Researcher: How does a minibinder cover a site where greasy side chains, polar backbone and charged loop residues lie side by side?

The target is an antibiotic biosynthesis monooxygenase from Actinomycetes: MADNAEPLVLINLFSMPKEVVDRFIDGWENSTAAAKDAKGFRGTRLHRSLDPDAEFPVVNIARWDSVEEWQEAVGRYFSAPAKGDRGPVSAKPGLYTVVHVTPDPRESAVHG

The starting binder is: SKKLKERLKYMAELMKNYLHLLMQFNEAGEEAEKIYEELQKAADELKIDEIIEKAKELIEVLEKKGNEKAKYTIDFLKEIVEAYKELKAEM

The two are predicted to dock like this:
Amino acid sequence: MADNAEPLVLINLFSMPKEVVDRFIDGWENSTAAAKDAKGFRGTRLHRSLDPDAEFPVVNIARWDSVEEWQEAVGRYFSAPAKGDRGPVSAKPGLYTVVHVTPDPRESAVHG
Amino acid sequence: SKKLKERLKYMAELMKNYLHLLMQFNEAGEEAEKIYEELQKAADELKIDEIIEKAKELIEVLEKKGNEKAKYTIDFLKEIVEAYKELKAEM
């Protein structure tokens, strides 16, 4: 199989009480500091829901070069979530690949 | 300790979710899969002693098999064992 040109993504759905959301987001950079050095890590985008009552008020989308490099990173530094001392935050991580792209129609449009 | 039970619940949910992904890609084999299912059941029931016991058993089986793809699962499980021992000591 051809390796696709699109990296895989880790999408992490975070559940937490709404009074925790601001603190979780404020602490995000520190909590992910070690991940920035992980082999195969290609950056992350943390998203806040526009719905204050959302089941998943925060969603992170991280890009990874490979499953193996993500597995190594989990073993090294994601044990902190499993230790549970960061408050009432639950995570549901999933690994995904791109199966279809609909291009931005404005990239093909000419307004001249 | 209501707070400790809530902490155990969140720890168990996080462990289950991350371990599920790790097990999908570690080619662990049938013996390890059976212990993994027992660990998931112990986590669902919040049985901290059984969580520790089954995590240790899973580490042993994965180490004996020697599969390089399981090494990160082993690392994760070792951190889980230490975290649950610390929580148990607080209870």
């Amino acid at each position: 199989m051809a390796d696709n040109a699109e990296p895989l993504v880790l999408i992490n759905l975070f559940s937490m009480p709404k009074e925790v959301v601001d603190r979780f987001i404020d602490g995000w950079e520190n909590s992910t500091a070690a991940a920035k050095d992980a082999k195969g890590f290609r950056g992350t985008r943390l998203h806040r829901s526009l719905d204050p009552d959302a089941e998943f008020p925060v969603v992170n989308i991280a890009r990874w070069d490979s499953v193996e490099e993500w597995q190594e990173a989990v073993g090294r530094y994601f044990s902190a979530p499993a230790k549970g001392d960061r408050g009432p935050v639950s995570a549901k991580p999933g690994l995904y690949t791109v199966v279809h792209v609909t291009p931005d129609p404005r990239e093909s449009a000419v307004h001249g | 300790s209501k707070k400790l039970k809530e902490r155990l619940k969140y720890m168990a949910e996080l462990m289950k979710n991350y371990l599920h992904l790790l097990m999908q890609f570690n080619e662990a084999g049938e013996e390890a899969e059976k212990i993994y299912e027992e660990l998931q059941k112990a986590a669902d029931e919040l049985k901290i002693d059984e969580i520790i016991e089954k995590a240790k058993e899973l580490i042993e089986v994965l180490e004996k098999k020697g599969n390089e793809k399981a090494k990160y699962t082993i690392d994760f499980l070792k951190e889980i064992v230490e975290a649950y021992k610390e929580l148990k000591a607080e209870m």

Modeller: Binder helices 1 and 4 meet a target helix, strands and a loop. All structures and binding changes here are computed, and none is confirmed by measurement.

Researcher: Binder Glu13 in helix 1 grazes target Ser90, while Tyr72 in helix 4 rests on target Gln71 and hydrogen-bonds to Glu72. Is p.Glu13Arg + p.Tyr72Arg expected to keep, gain or lose binding?

Modeller: Likely to lose a great deal. No reliable pose emerges, so contacts cannot explain why.

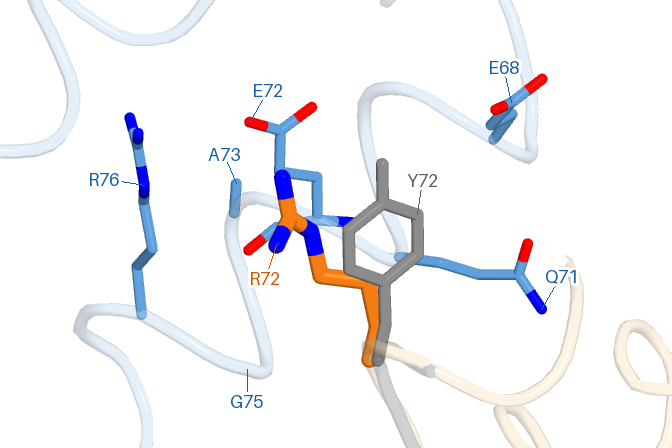
p.Tyr72Arg overlaid on the earlier pose, with the old side chain gray, the new orange, and target residues including Gln71 and Glu72 blue. Dashes in these pictures mark polar contacts in a single prediction; the text goes by what most predictions agree on, which may be fewer bonds.

Researcher: Binder Arg7 in helix 1 touches target Asp85. Would p.Arg7Gln + p.Tyr72Lys compromise the hold?

Modeller: Yes, it is predicted to loosen. Gln7 bonds to target Ala82's backbone and Lys72 pairs with target Glu72, but binder Tyr18 loses its hydrogen bond to target Asn12. The salt bridge apparently cannot offset the losses.

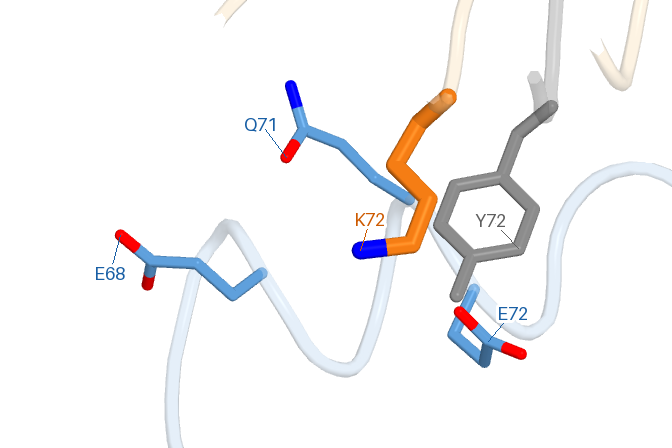
p.Tyr72Lys beside target Glu68, Gln71 and Glu72.

Researcher: In binder helix 1, Leu14 touches target Ala91, and Phe25 covers target Val67 and Leu95. Verdict on p.Leu14Val + p.Phe25Leu?

Modeller: Predicted neutral, so the start stays. Val14 reaches target Phe78, and Leu25 meets target Val67 and Gln71. Smaller hydrophobic residues seem tolerable in this pairing.

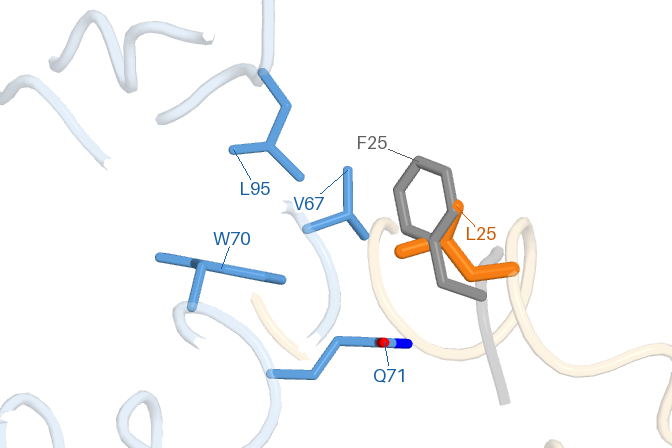
p.Phe25Leu with target Val67, Gln71 and Leu95.

Researcher: Binder Leu22 in helix 1 lies against target Trp70, Gln71 and Val74. How does p.Leu22Gln + p.Tyr72Asn affect recognition?

Modeller: Predicted recognition suffers. Gln22 hydrogen-bonds to target Gln71, and Asn72 to target Glu68's backbone, probably a poor exchange for leucine's nonpolar packing.

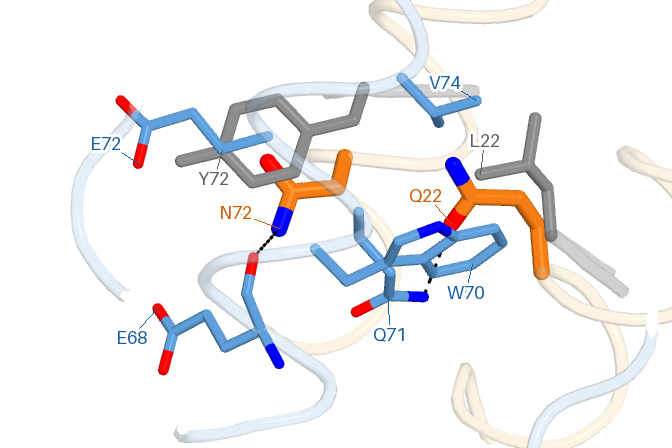
p.Leu22Gln + p.Tyr72Asn among target Glu68, Trp70, Gln71 and Val74.

Researcher: Neighbouring binder Leu21 sits on target Trp70, Pro93 and Gly94. With p.Leu21Asn + p.Tyr72Asn, would the complex be more or less stable?

Modeller: Less stable, as modelled. Asn21 bonds to target Pro93's backbone, but binder Tyr18 loses its bond to target Asn12. Burying an amide may cost more in lost hydration than it repays.

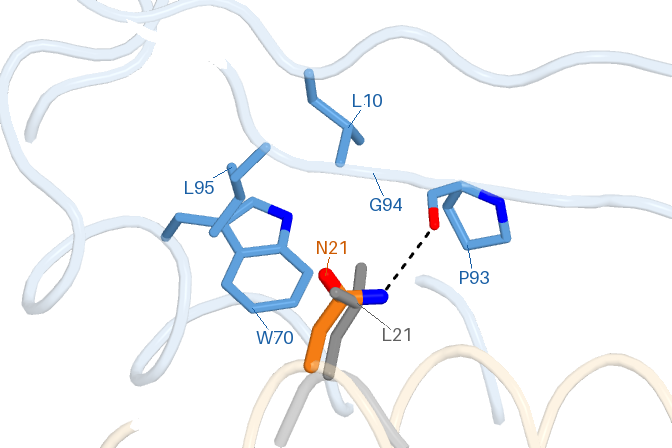
p.Leu21Asn near target Trp70, Pro93 and Gly94.

Researcher: Binder Met11 in helix 1 touches target Ala82. What verdict would you give p.Met11Ser + p.Phe25Tyr?

Modeller: Neutral; predicted binding is flat, and neither is kept. Ser11 touches target Pro81 and Ala82, and Tyr25 still covers target Val67 and Leu95, suggesting that either ring fits.

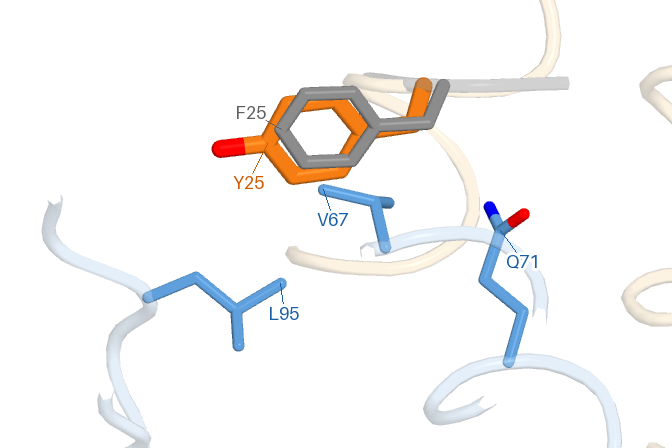
p.Phe25Tyr with target Val67, Gln71 and Leu95.

Researcher: In binder helix 4, Asp75 has no steady partner, while Glu79 touches target Ser79 and pairs with Lys83. Should p.Asp75Met + p.Glu79Tyr keep, gain or lose binding?

Modeller: A gain is predicted, making this the best design so far. The pose shifts: Met75 lies on target Gly75, and Tyr79 meets target Phe78, Lys83 and Gly84, bonding to that glycine's backbone. Binder Arg7 also forms a salt bridge with target Asp85. Added nonpolar coverage may help, though neither mutation can be credited alone.

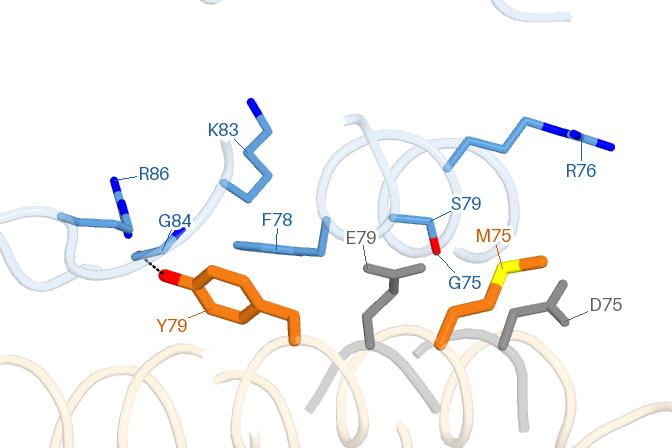
p.Asp75Met + p.Glu79Tyr among target Gly75, Phe78, Lys83 and Gly84.

Researcher: In that design, Tyr18 in helix 1 bonds to target Asn12 amid Trp70, Val74, Phe78 and Pro93. Would p.Tyr18Gly + p.Phe25Ile compromise the hold?

Modeller: Yes, severely in the prediction, with no dependable pose. Glycine presumably empties that pocket and destabilises the helix, although Ile25 may contribute.

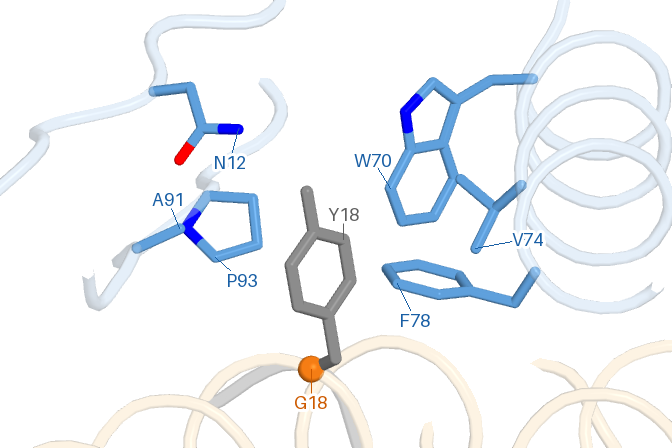
p.Tyr18Gly overlaid on the earlier pose, with target Asn12, Trp70 and Phe78.

Researcher: In binder helix 4, Met75 touches target Gly75, and Ala83 touches target Gly84. Verdict on p.Met75Glu + p.Ala83Leu?

Modeller: Predicted detrimental. Neither new side chain holds a steady contact, and binder Arg7 loses its salt bridge. Glutamate may prefer water to the surface methionine covers.

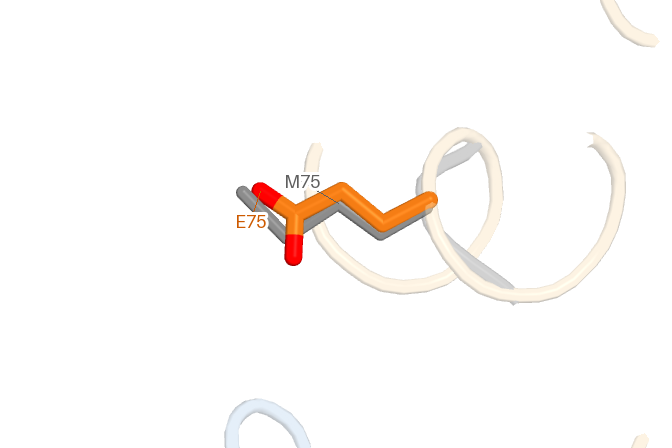
p.Met75Glu with the old binder overlaid on the new pose, and no target residue near enough to draw.

Researcher: Binder Phe25 still covers target Val67 and Leu95, and Tyr72 meets target Gln71 and Glu72. What does p.Phe25Leu + p.Tyr72Ile do to recognition?

Modeller: Predicted recognition suffers badly, leaving the placement uncertain. Since Leu25 is tolerated in an earlier pairing, suspicion falls on Ile72, which cannot replace tyrosine's hydrogen bond, though the background differs.

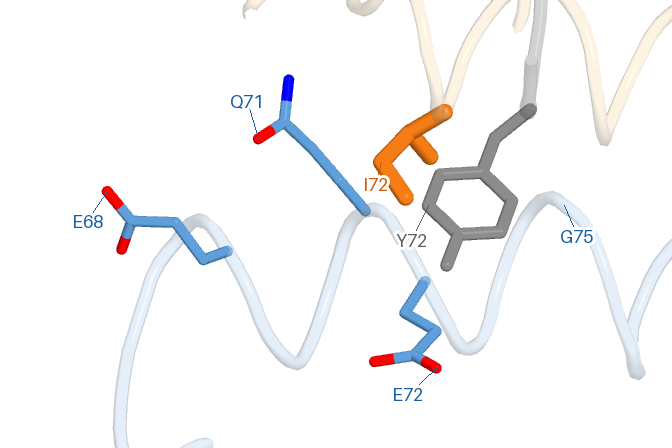
p.Tyr72Ile beside target Glu68, Gln71 and Glu72.

Researcher: Binder Tyr79 lies against target Phe78, Lys83 and Gly84. Would p.Tyr72Asn + p.Tyr79His make the complex more or less stable?

Modeller: About equally stable, as computed, so both tyrosines stay. In a shifted pose, Asn72 touches target Gln71 and Glu72, and His79 bonds to target Gly75's backbone. This hints that the earlier losses with Asn72 owe much to replacing binder Leu21 or Leu22.

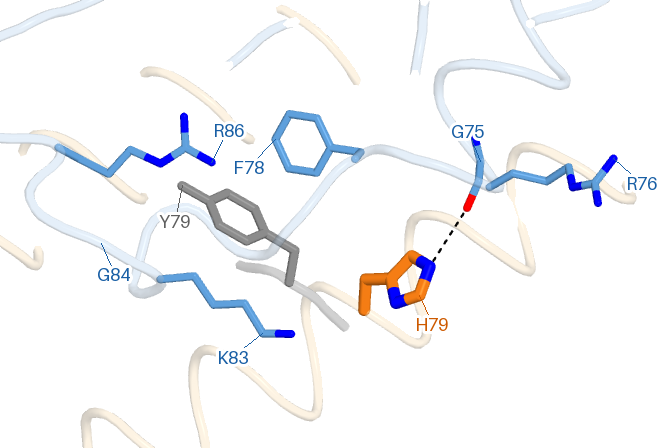
p.Tyr79His near target Gly75, Phe78 and Gly84.

Researcher: Binder Phe76 in helix 4 touches target Phe78. What verdict would you give p.Phe25Asp + p.Phe76Met?

Modeller: Very unfavourable; predicted binding falls sharply, without a trustworthy pose. A charge against target Val67 and Leu95 is a plausible cause, but Met76 may share the blame.

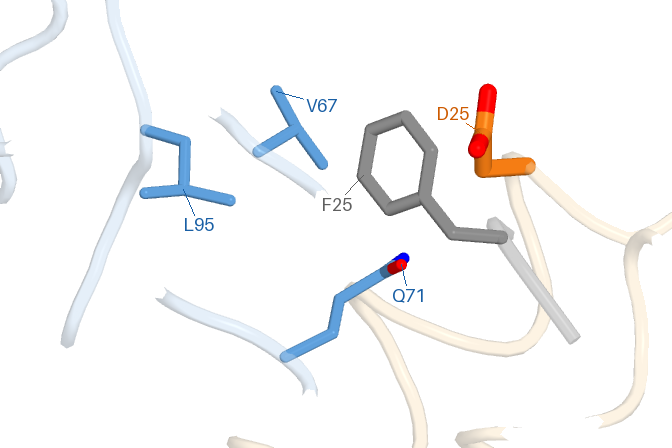
p.Phe25Asp with target Val67, Gln71 and Leu95.

Researcher: Binder Leu14 now touches target Arg86 and makes a backbone hydrogen bond with Ser90; Asn26, in a binder loop, has no steady partner. Is p.Leu14Ile + p.Asn26Ile expected to keep, gain or lose binding?

Modeller: Expected to gain, and both carry forward. Ile14 nestles against target Phe78 and Ser90, Ile26 brushes target Gln71, and binder Glu13 bonds to target Ser90. Isoleucine's branching may fit position 14 better, but its effect is not isolated.

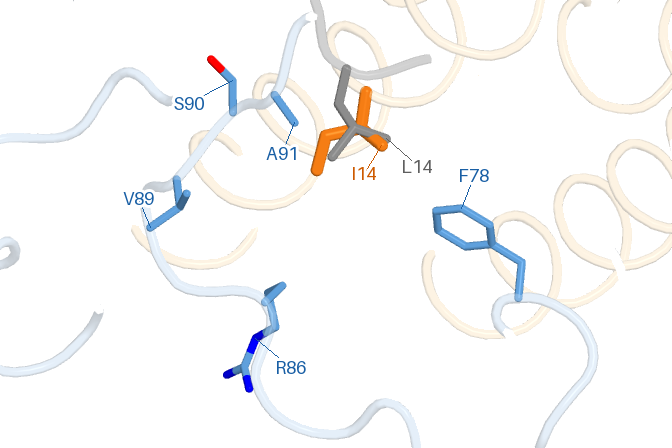
p.Leu14Ile among target Phe78, Arg86 and Ser90.

Researcher: Binder Arg7 and Met11 now lack steady contacts. Would p.Arg7Asn + p.Met11Glu compromise the hold?

Modeller: Unlikely; the predicted hold tightens, giving the best design so far. Asn7 hydrogen-bonds to target Asp85 and touches Gly87, while Glu11 forms a salt bridge with target Arg86. Together they seem to complement this charged loop.

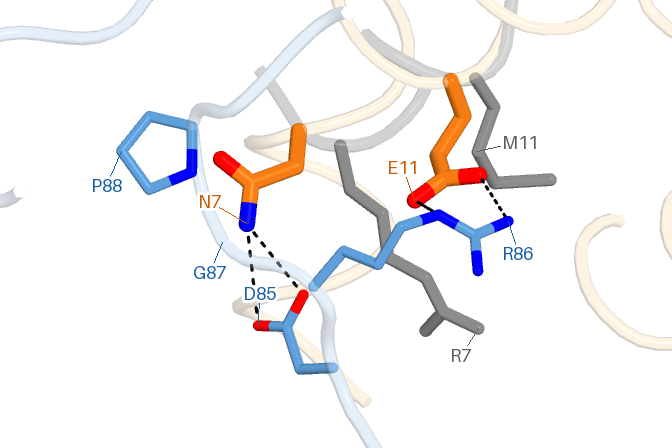
p.Arg7Asn + p.Met11Glu beside target Asp85, Arg86 and Gly87.

Researcher: Binder Asn7 thus bonds to target Asp85, and Tyr18 to target Asn12. How does p.Asn7Ser + p.Tyr18Trp affect recognition?

Modeller: Modelled recognition suffers greatly. Ser7 only skims the loop, and Trp18 touches target Leu10, Trp70, Val74 and Pro93 but loses Asn12 and Phe78. The missing hydrogen bonds and bulkier ring may both matter.

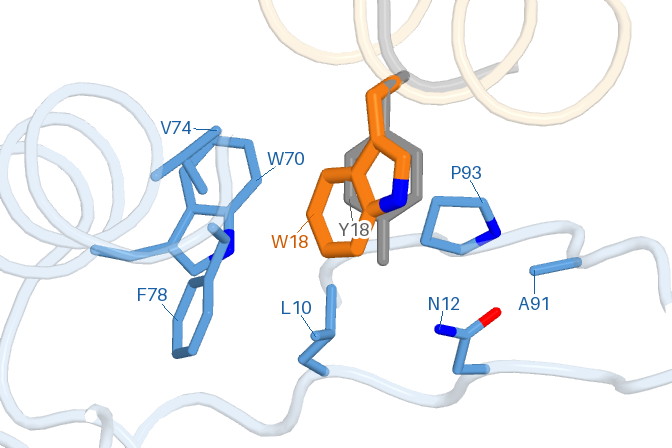
p.Tyr18Trp among target Leu10, Asn12, Trp70 and Phe78.

Researcher: Binder Leu4 in helix 1 has no steady contact, and Phe25 still spans target Val67 and Leu95. With p.Leu4Lys + p.Phe25Gln, is the complex more or less stable?

Modeller: Less stable, by prediction. Lys4 finds no partner, and Gln25 retains only target Val67, so lost hydrophobic coverage is the likelier cause.

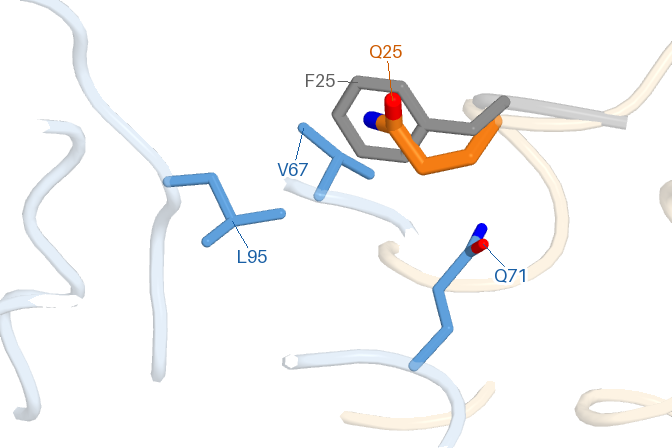
p.Phe25Gln with target Val67, Gln71 and Leu95.

Researcher: Which design ranks highest overall?

Modeller: The one carrying p.Arg7Asn + p.Met11Glu + p.Leu14Ile + p.Asn26Ile + p.Asp75Met + p.Glu79Tyr, predicted to bind far better than the start, with a confidently modelled interface: SKKLKENLKYEAEIMKNYLHLLMQFIEAGEEAEKIYEELQKAADELKIDEIIEKAKELIEVLEKKGNEKAKYTIMFLKYIVEAYKELKAEM

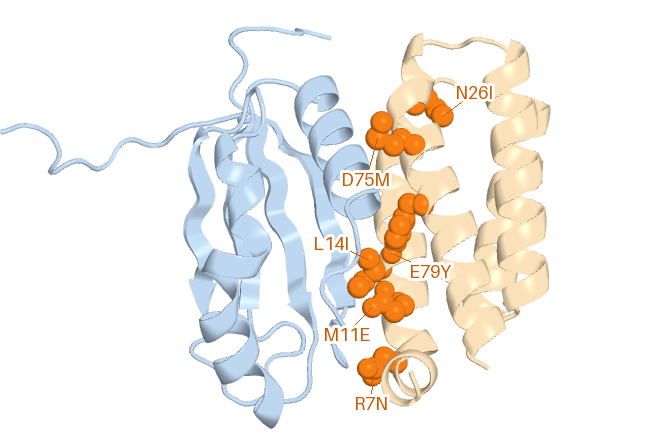
The final complex, with the target pale blue, the binder pale orange and side chains that differ from the start as orange spheres.

Researcher: What does this target want from a binder?

Modeller: The predictions favour a hydrophobic face on binder helix 1: Ile14, Leu21, Leu22 and a ring, or perhaps leucine, at 25, covering target Phe78, Trp70, Pro93, Val67 and Leu95. Within it, binder Tyr18 combines packing with a hydrogen bond to target Asn12. Polar residues suit the edge, with binder Asn7 and Glu11 facing target Asp85 and Arg86, and binder Asn17 bonding to target Ala91's backbone.

On binder helix 4, they favour Met75 with aromatic residues at 72, 76 and 79, although Asn72 with His79 is tolerated. They disfavour designs with small polar or charged replacements at 21, 22 or 25, glycine or tryptophan at 18, or a positive charge or isoleucine at 72. These lessons come from paired mutations, but repeatedly a new polar bond fails to repay lost nonpolar packing.